Minibinder design against a Eubacteriales head-tail connector protein

Target, the head-tail connector protein: MNISLDAVKSYCRIDGEEEDALLLSLVDAAKDYLEGAGVMEPEAEEPLYLLAVKALVLHYYDHRGLTESGAPGEIPGIRNAIVQLKLRATAARALEGLSWPTG

Starting binder: RVIVTRRRGSINIEVVIDVYELPGGNLFEITVRNTATMESGERFRVDLRAIVPDADAEQVVIDSIARFHRELTRYLQ

Modelled complex:
Amino acid sequence: MNISLDAVKSYCRIDGEEEDALLLSLVDAAKDYLEGAGVMEPEAEEPLYLLAVKALVLHYYDHRGLTESGAPGEIPGIRNAIVQLKLRATAARALEGLSWPTG
Amino acid sequence: RVIVTRRRGSINIEVVIDVYELPGGNLFEITVRNTATMESGERFRVDLRAIVPDADAEQVVIDSIARFHRELTRYLQ
């Protein structure tokens, strides 16, 4: 799945290109967090996954100091998004595993 | 809300997962249905729906899809 840097910047209300490298590293950190929670990056566009990544990037961006409170699990809705994305993956695997009686 | 689909011929399997946030915890509504449109009134009309807590949700997804598939297999034989 391609994650648009412009979409991330729009979500975070960041103009210009001077922080592009930082934002890309935060996207990587967001993907790592979700992977650690059991959510793999989807192959196709997934709006909920993109929303989770954008929310995590904003969280990391706002907490760049590392001494501030605010673990990623405290982001509103993040836990529900993770569960839904995990359930989506389970459903996709189950559907792909079906054998069709006539084909 | 998350929707997963698989289509083959006149059958389109749709799995819909919704979350309801409640003070006592979340409930997940899991629906498995055939959404294909048929010209002459489709006879395969299985629509499975369950509302379960978080702890049960993954297994219910698996079980609901398996049950849907068993009904589909009987229909096609």

All structures and binding effects here are computed predictions, with no experimental measurement behind them.

Step 1. The binder takes V19L and E21R in strand 2, and E58Q and L72G in its helix. On the target, V19 touches Q84, E21 grazes N80, E58 hydrogen-bonds to T90 and L72 meets W100. Relative to the starting baseline, the swaps greatly weaken the predicted association. No reliable pose emerges, and no single swap can be blamed.

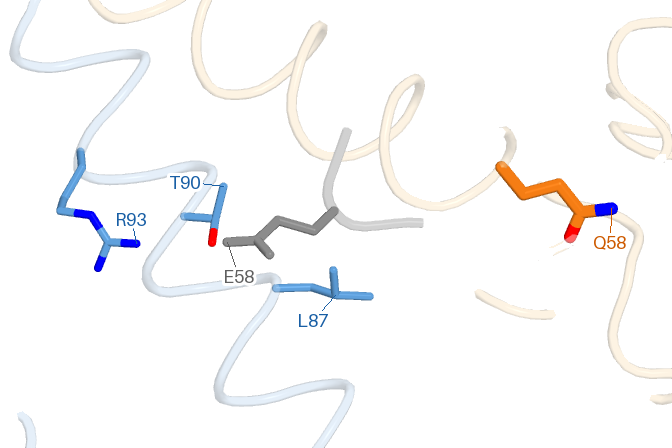
E58Q overlaid on the earlier pose, with the old side chain gray, the new one orange and target L87, T90 and R93 blue. These views use one predicted model apiece and draw its polar contacts as dashes; the discussion ignores those that don't recur across predictions.

Step 2. D54E lengthens a helix residue that just brushes target V83. The variant is predicted to associate less readily than the baseline. E54 finds no lasting partner, the pose moves, and target L87 trades binder I17 for V19. The extra reach apparently brings no benefit in this setting.

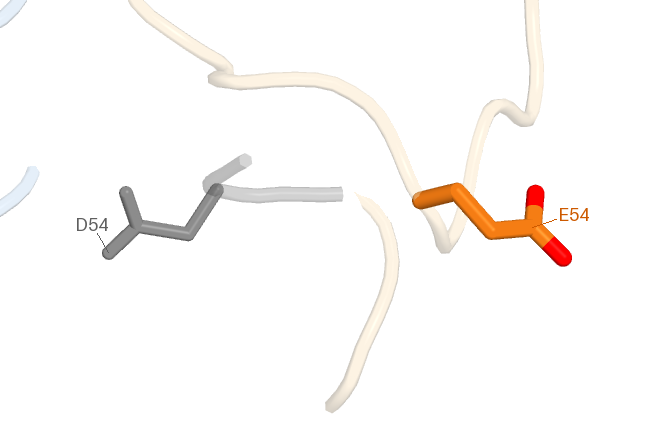
D54E with the old binder overlaid on the new pose and no target residue near enough to draw.

Step 3. I13S changes a strand 2 residue resting against target W100. The modelled variant engages the target far less strongly than the baseline and cannot be placed with confidence. Small, polar serine probably fails to cover the tryptophan ring as isoleucine does.

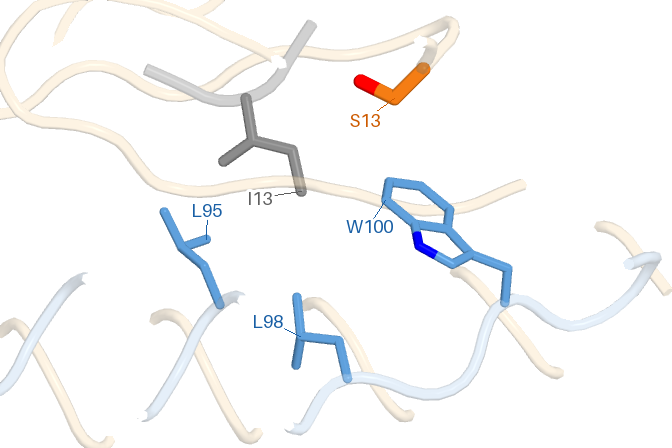
I13S overlaid on the earlier pose, near target L95, L98 and W100.

Step 4. I65L alters a helix residue lying against target A91, A94 and L95. The predicted effect on binding is positive, and this becomes the baseline. L65 keeps the same partners, while the backbones of binder R1 and I3 gain hydrogen bonds to target Q84 and R88, and binder R6 pairs with target E96. Leucine branches farther from the backbone, which may seat the helices better and bring strand 1 closer.

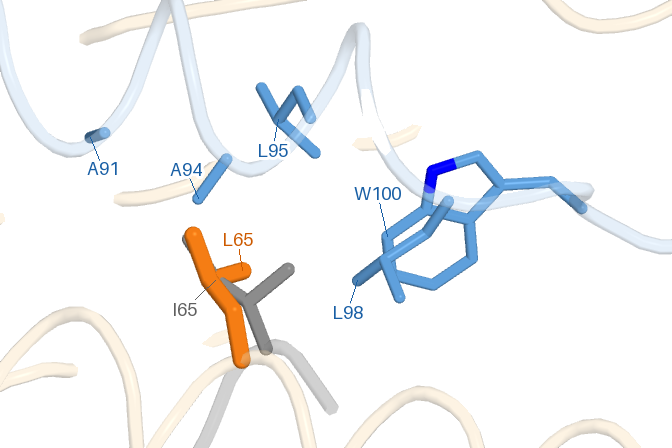
I65L among target A91, A94, L95, L98 and W100.

Step 5. L72F puts a ring at a helix position touching target W100 and P101. Grafting it onto the baseline leaves the predicted grip about the same, and it is not kept. F72 meets the same pair, suggesting that either hydrophobic side chain serves.

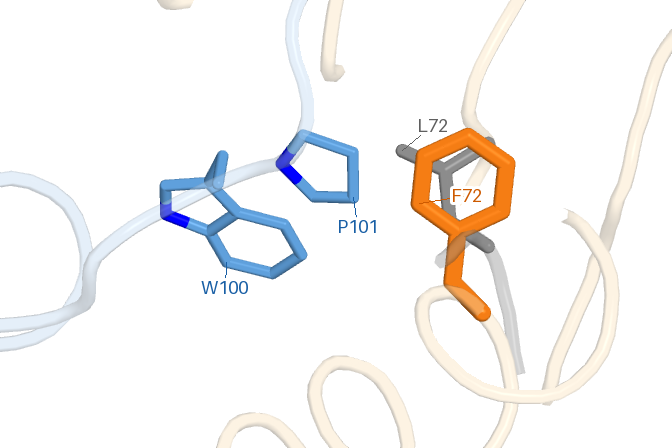
L72F beside target W100 and P101.

Step 6. F68M replaces a helix aromatic that leans on target W100. Relative to the baseline, it sharply weakens the computed association, leaving no dependable pose. Flexible methionine is likely a poor substitute for a flat, rigid ring against tryptophan.

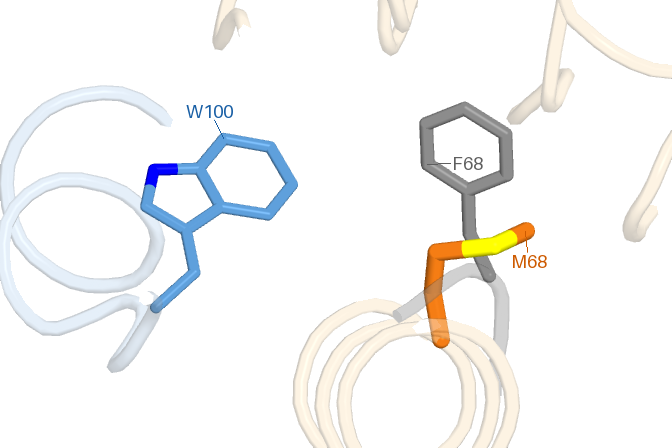
F68M beside target W100.

Step 7. Y20W and E21R in strand 2 come with I30S in strand 3 and E58L in the helix. On the target, Y20 grazes N80, E21 pairs with R79, I30 touches L87, and E58 contacts L87, T90 and R93. The variant is expected to associate far less readily, and its placement is uncertain. Removing the acidic partners of two target arginines may contribute, though no swap is isolated.

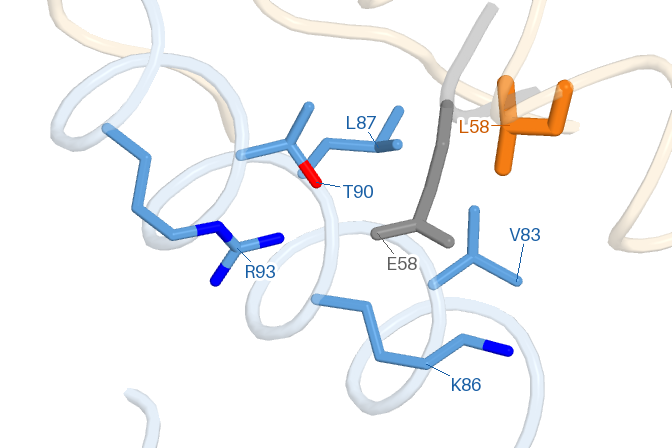
E58L overlaid on the earlier pose, near target L87, T90 and R93.

Step 8. V19Y and I30W in the sheet join F68W and T73I in the helix. On the target, V19 contacts N80, V83 and Q84, I30 meets L87, F68 meets W100 and T73 skims P101. Predicted engagement is much weaker than the baseline's, with no trustworthy pose. The three enlarged side chains may together crowd the interface.

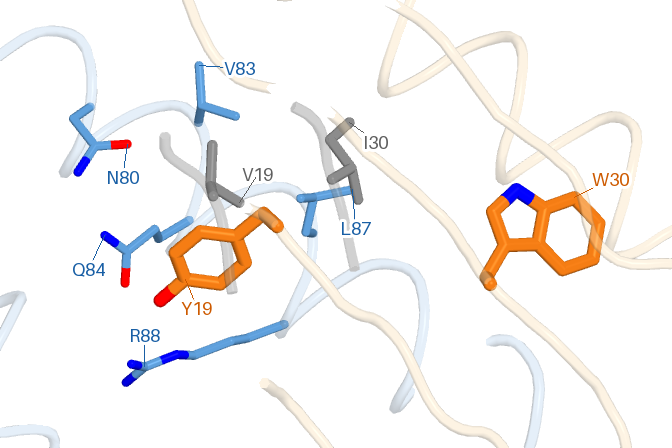
V19Y and I30W near target N80, V83, Q84, L87 and R88.

Step 9. E21D shortens the strand 2 acid that forms a salt bridge with target R79. The predicted effect on binding is negative. D21 holds no stable contact and, despite gains elsewhere, binder R1, I3 and R8 lose polar links to the target. Aspartate seems too short to reach that arginine.

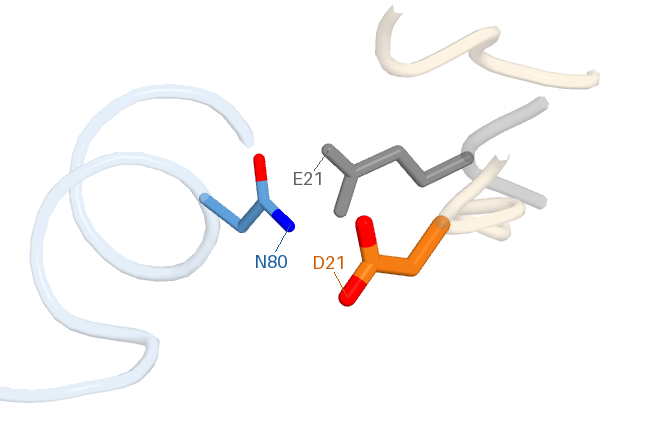
E21D near target N80, with the old binder overlaid on the new pose.

Step 10. S10N in a loop and I11L in strand 2 accompany the helix swaps E58A and L65I. On the target, S10 hydrogen-bonds to T102, I11 touches T102 and G103, E58 holds L87, T90 and R93, and L65 covers A91, A94 and L95. Grafting these onto the baseline greatly loosens its modelled grip, and no clear pose remains. Losing the acid and undoing step 4 are both plausible causes.

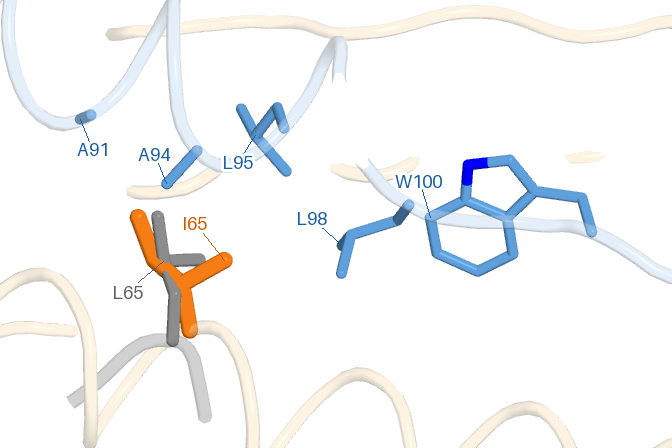
L65I among target A91, A94, L95, L98 and W100.

Step 11. D54E returns on the present baseline, where helix residue D54 forms a salt bridge with target K86. The swap markedly weakens the predicted association. E54 keeps the bridge, but the binder shifts and its first three residues lose contacts with target Q84 and R88. Accommodating the longer acid may displace that edge of the sheet.

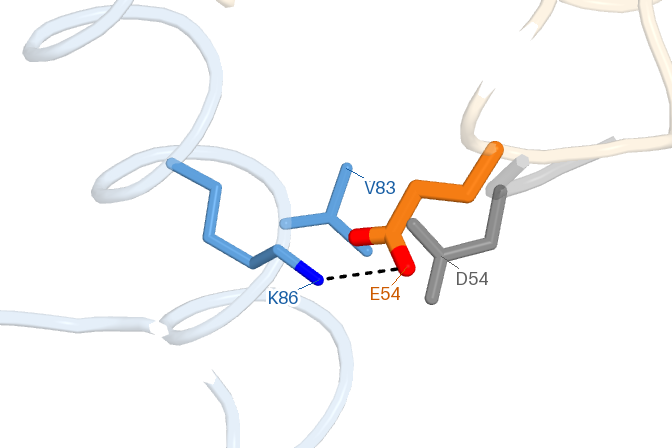
D54E beside target V83 and K86.

Step 12. V4I and R8M in strand 1 come with loop swap S10L and helix swap V61Y. On the target, V4 touches R88, A92 and L95, R8 meets E96 and W100, S10 bonds to T102, and V61 covers L87, T90 and A91. The variant is predicted to associate far less readily, with no credible pose. Tyrosine may be too large for the valine site, but the other swaps could matter too.

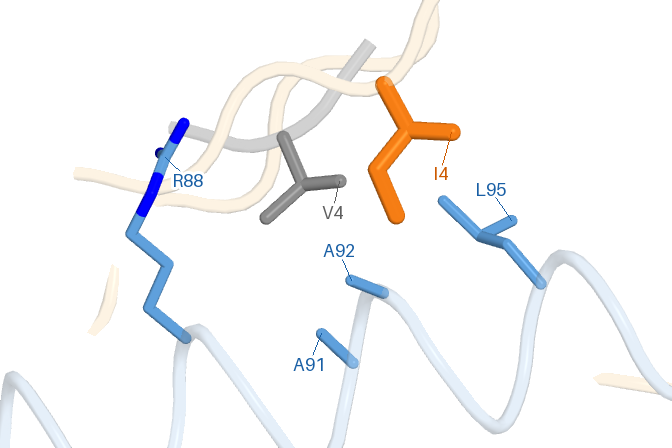
V4I overlaid on the earlier pose, near target R88, A91, A92 and L95.

Step 13. F28A removes a strand 3 ring that rests on target V83. The modelled variant engages the target far less strongly than the baseline. A28 only grazes target L87, and strand 1 loses polar links to target R88 and E96. The ring's bulk probably helps position the whole sheet.

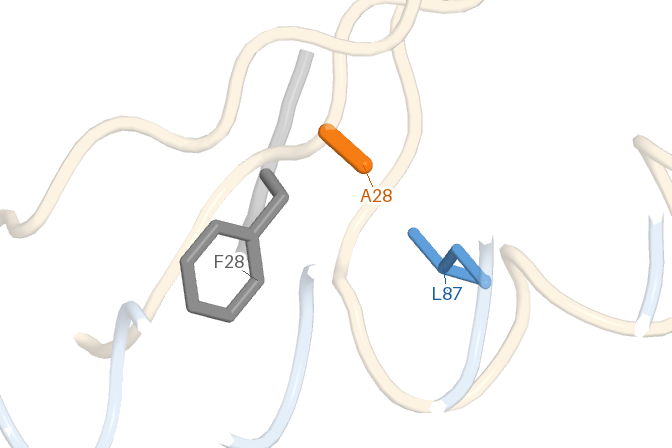
F28A near target L87, with the old binder overlaid on the new pose.

Step 14. I3T and R6M in strand 1 join V52A in strand 4 and L65I in the helix. On the target, I3's backbone bonds to R88, R6 meets L95 and E96, and L65 covers A91, A94 and L95, while V52 has no regular partner. The computed effect on binding is strongly negative. T3 loses the backbone bond, M6 touches target L95 and W100 without a salt bridge, and I65 keeps its neighbors. A less secure strand 1 may compound the reversal of step 4.

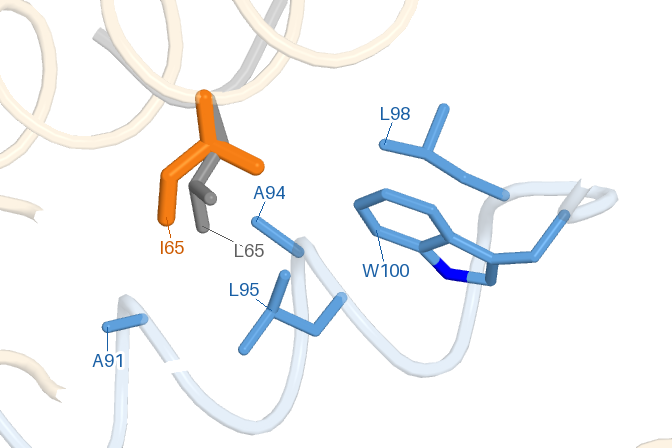
L65I facing target A91, A94, L95, L98 and W100.

Step 15. Y20F and E21D in strand 2 come with M38F in strand 3 and D54E in the helix. On the target, Y20 brushes N80, E21 pairs with R79 and D54 with K86, while M38 has no lasting contact. Grafting these onto the baseline improves its predicted grip, and all four are carried forward. D21 hydrogen-bonds to target N80, E54 takes over target R79 and touches V83, and F20 and F38 add no contacts. Each acid swap fares poorly alone, so they may work by exchanging partners, although the phenylalanines could also contribute.

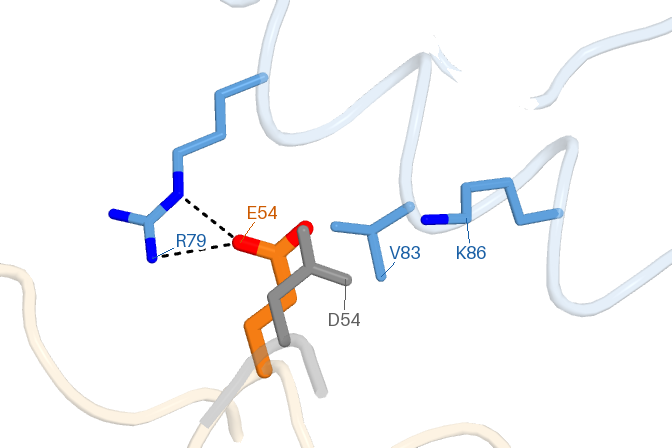
D54E near target R79, V83 and K86.

Step 16. V2A and D21E in the sheet accompany loop swap G25F and helix swap A57N. On the target, V2 touches Q84 and R88, D21 bonds to N80, G25's backbone bonds to R79, and A57 meets L87. Relative to the new baseline, the set weakens the predicted association. A2 and N57 keep their partners, but E21 and F25 lose the hydrogen bonds, suggesting disruption around target R79 and N80.

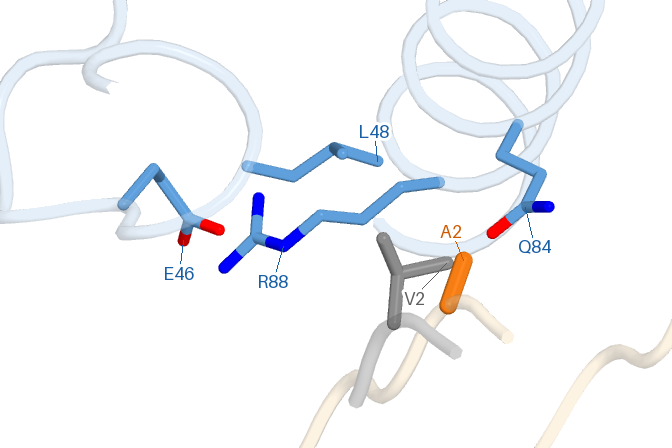
V2A near target E46, L48, Q84 and R88.

Step 17. I11M in strand 2 joins H69N, L72F and L76V in the helix. All four original residues contact the target's tail, between L98 and G103. The variant is expected to associate less readily than the baseline. M11 moves to target W100, N69 retains only target L98, and F72 and V76 keep their neighbors. Since L72F alone was about neutral, reduced tail contact at positions 11 and 69 is a likelier cause.

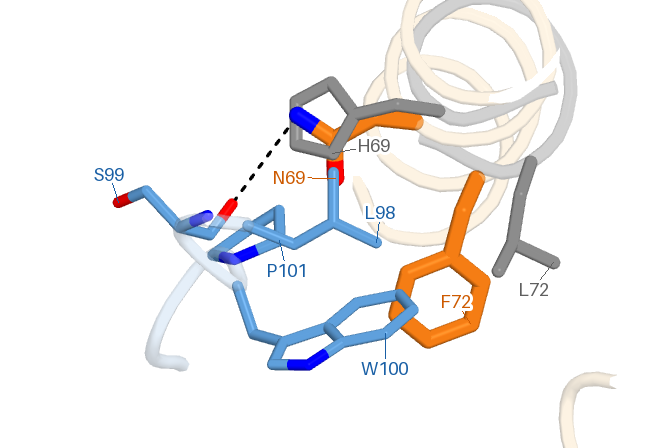
H69N and L72F beside target L98, S99, W100 and P101.

Step 18. I3F, D21I and F28L in the sheet come with E58D in the helix. On the target, I3 bonds to R88, D21 to N80, F28 touches R79 and V83, and E58 holds L87, T90 and R93. The modelled variant engages far less strongly than the baseline. The pose moves, F3 and L28 lose contact, I21 loses the hydrogen bond, and D58 keeps only target T90. These losses probably add up.

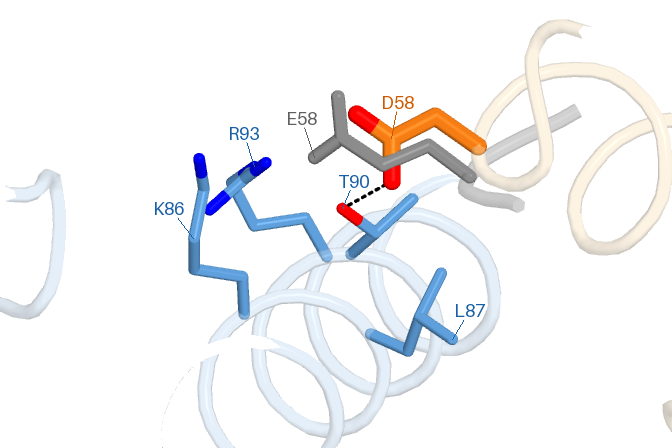
E58D near target K86, L87, T90 and R93.

The best design is the step 15 baseline, carrying Y20F, E21D, M38F, D54E and I65L. It has a confidently modelled interface and is predicted to bind far better than the start.

Final binder: RVIVTRRRGSINIEVVIDVFDLPGGNLFEITVRNTATFESGERFRVDLRAIVPEADAEQVVIDSLARFHRELTRYLQ

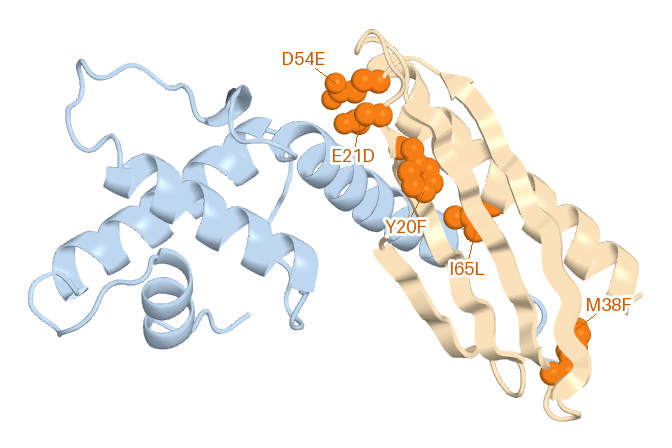
The final complex, with the target pale blue, the binder pale orange and side chains that differ from the start as orange spheres.

The predictions favor a close hydrophobic fit along target V83, L87, A91 and L95. The binder supplies it with aliphatic side chains at 4, 15, 17, 19, 30 and 61, phenylalanine at 28, and leucine in preference to isoleucine at 65. Around target W100, they favor binder I13 and F68, with leucine or phenylalanine at 72.

Polar contacts border this surface: binder R6 with target E96, binder E58 with target T90 and R93, and binder S10 and H69 with the backbone of the target's tail. Binder D21 and E54, facing target N80 and R79, are favored only in combination, alongside F20 and F38.

The predictions argue against shrinking positions 13 or 28, losing the ring at 68, or changing the length of just one acid at 21 or 54. Less certainly, because those swaps come in groups, they also disfavor bulky rings at 19, 30 and 61 and any loss of glutamate at 58.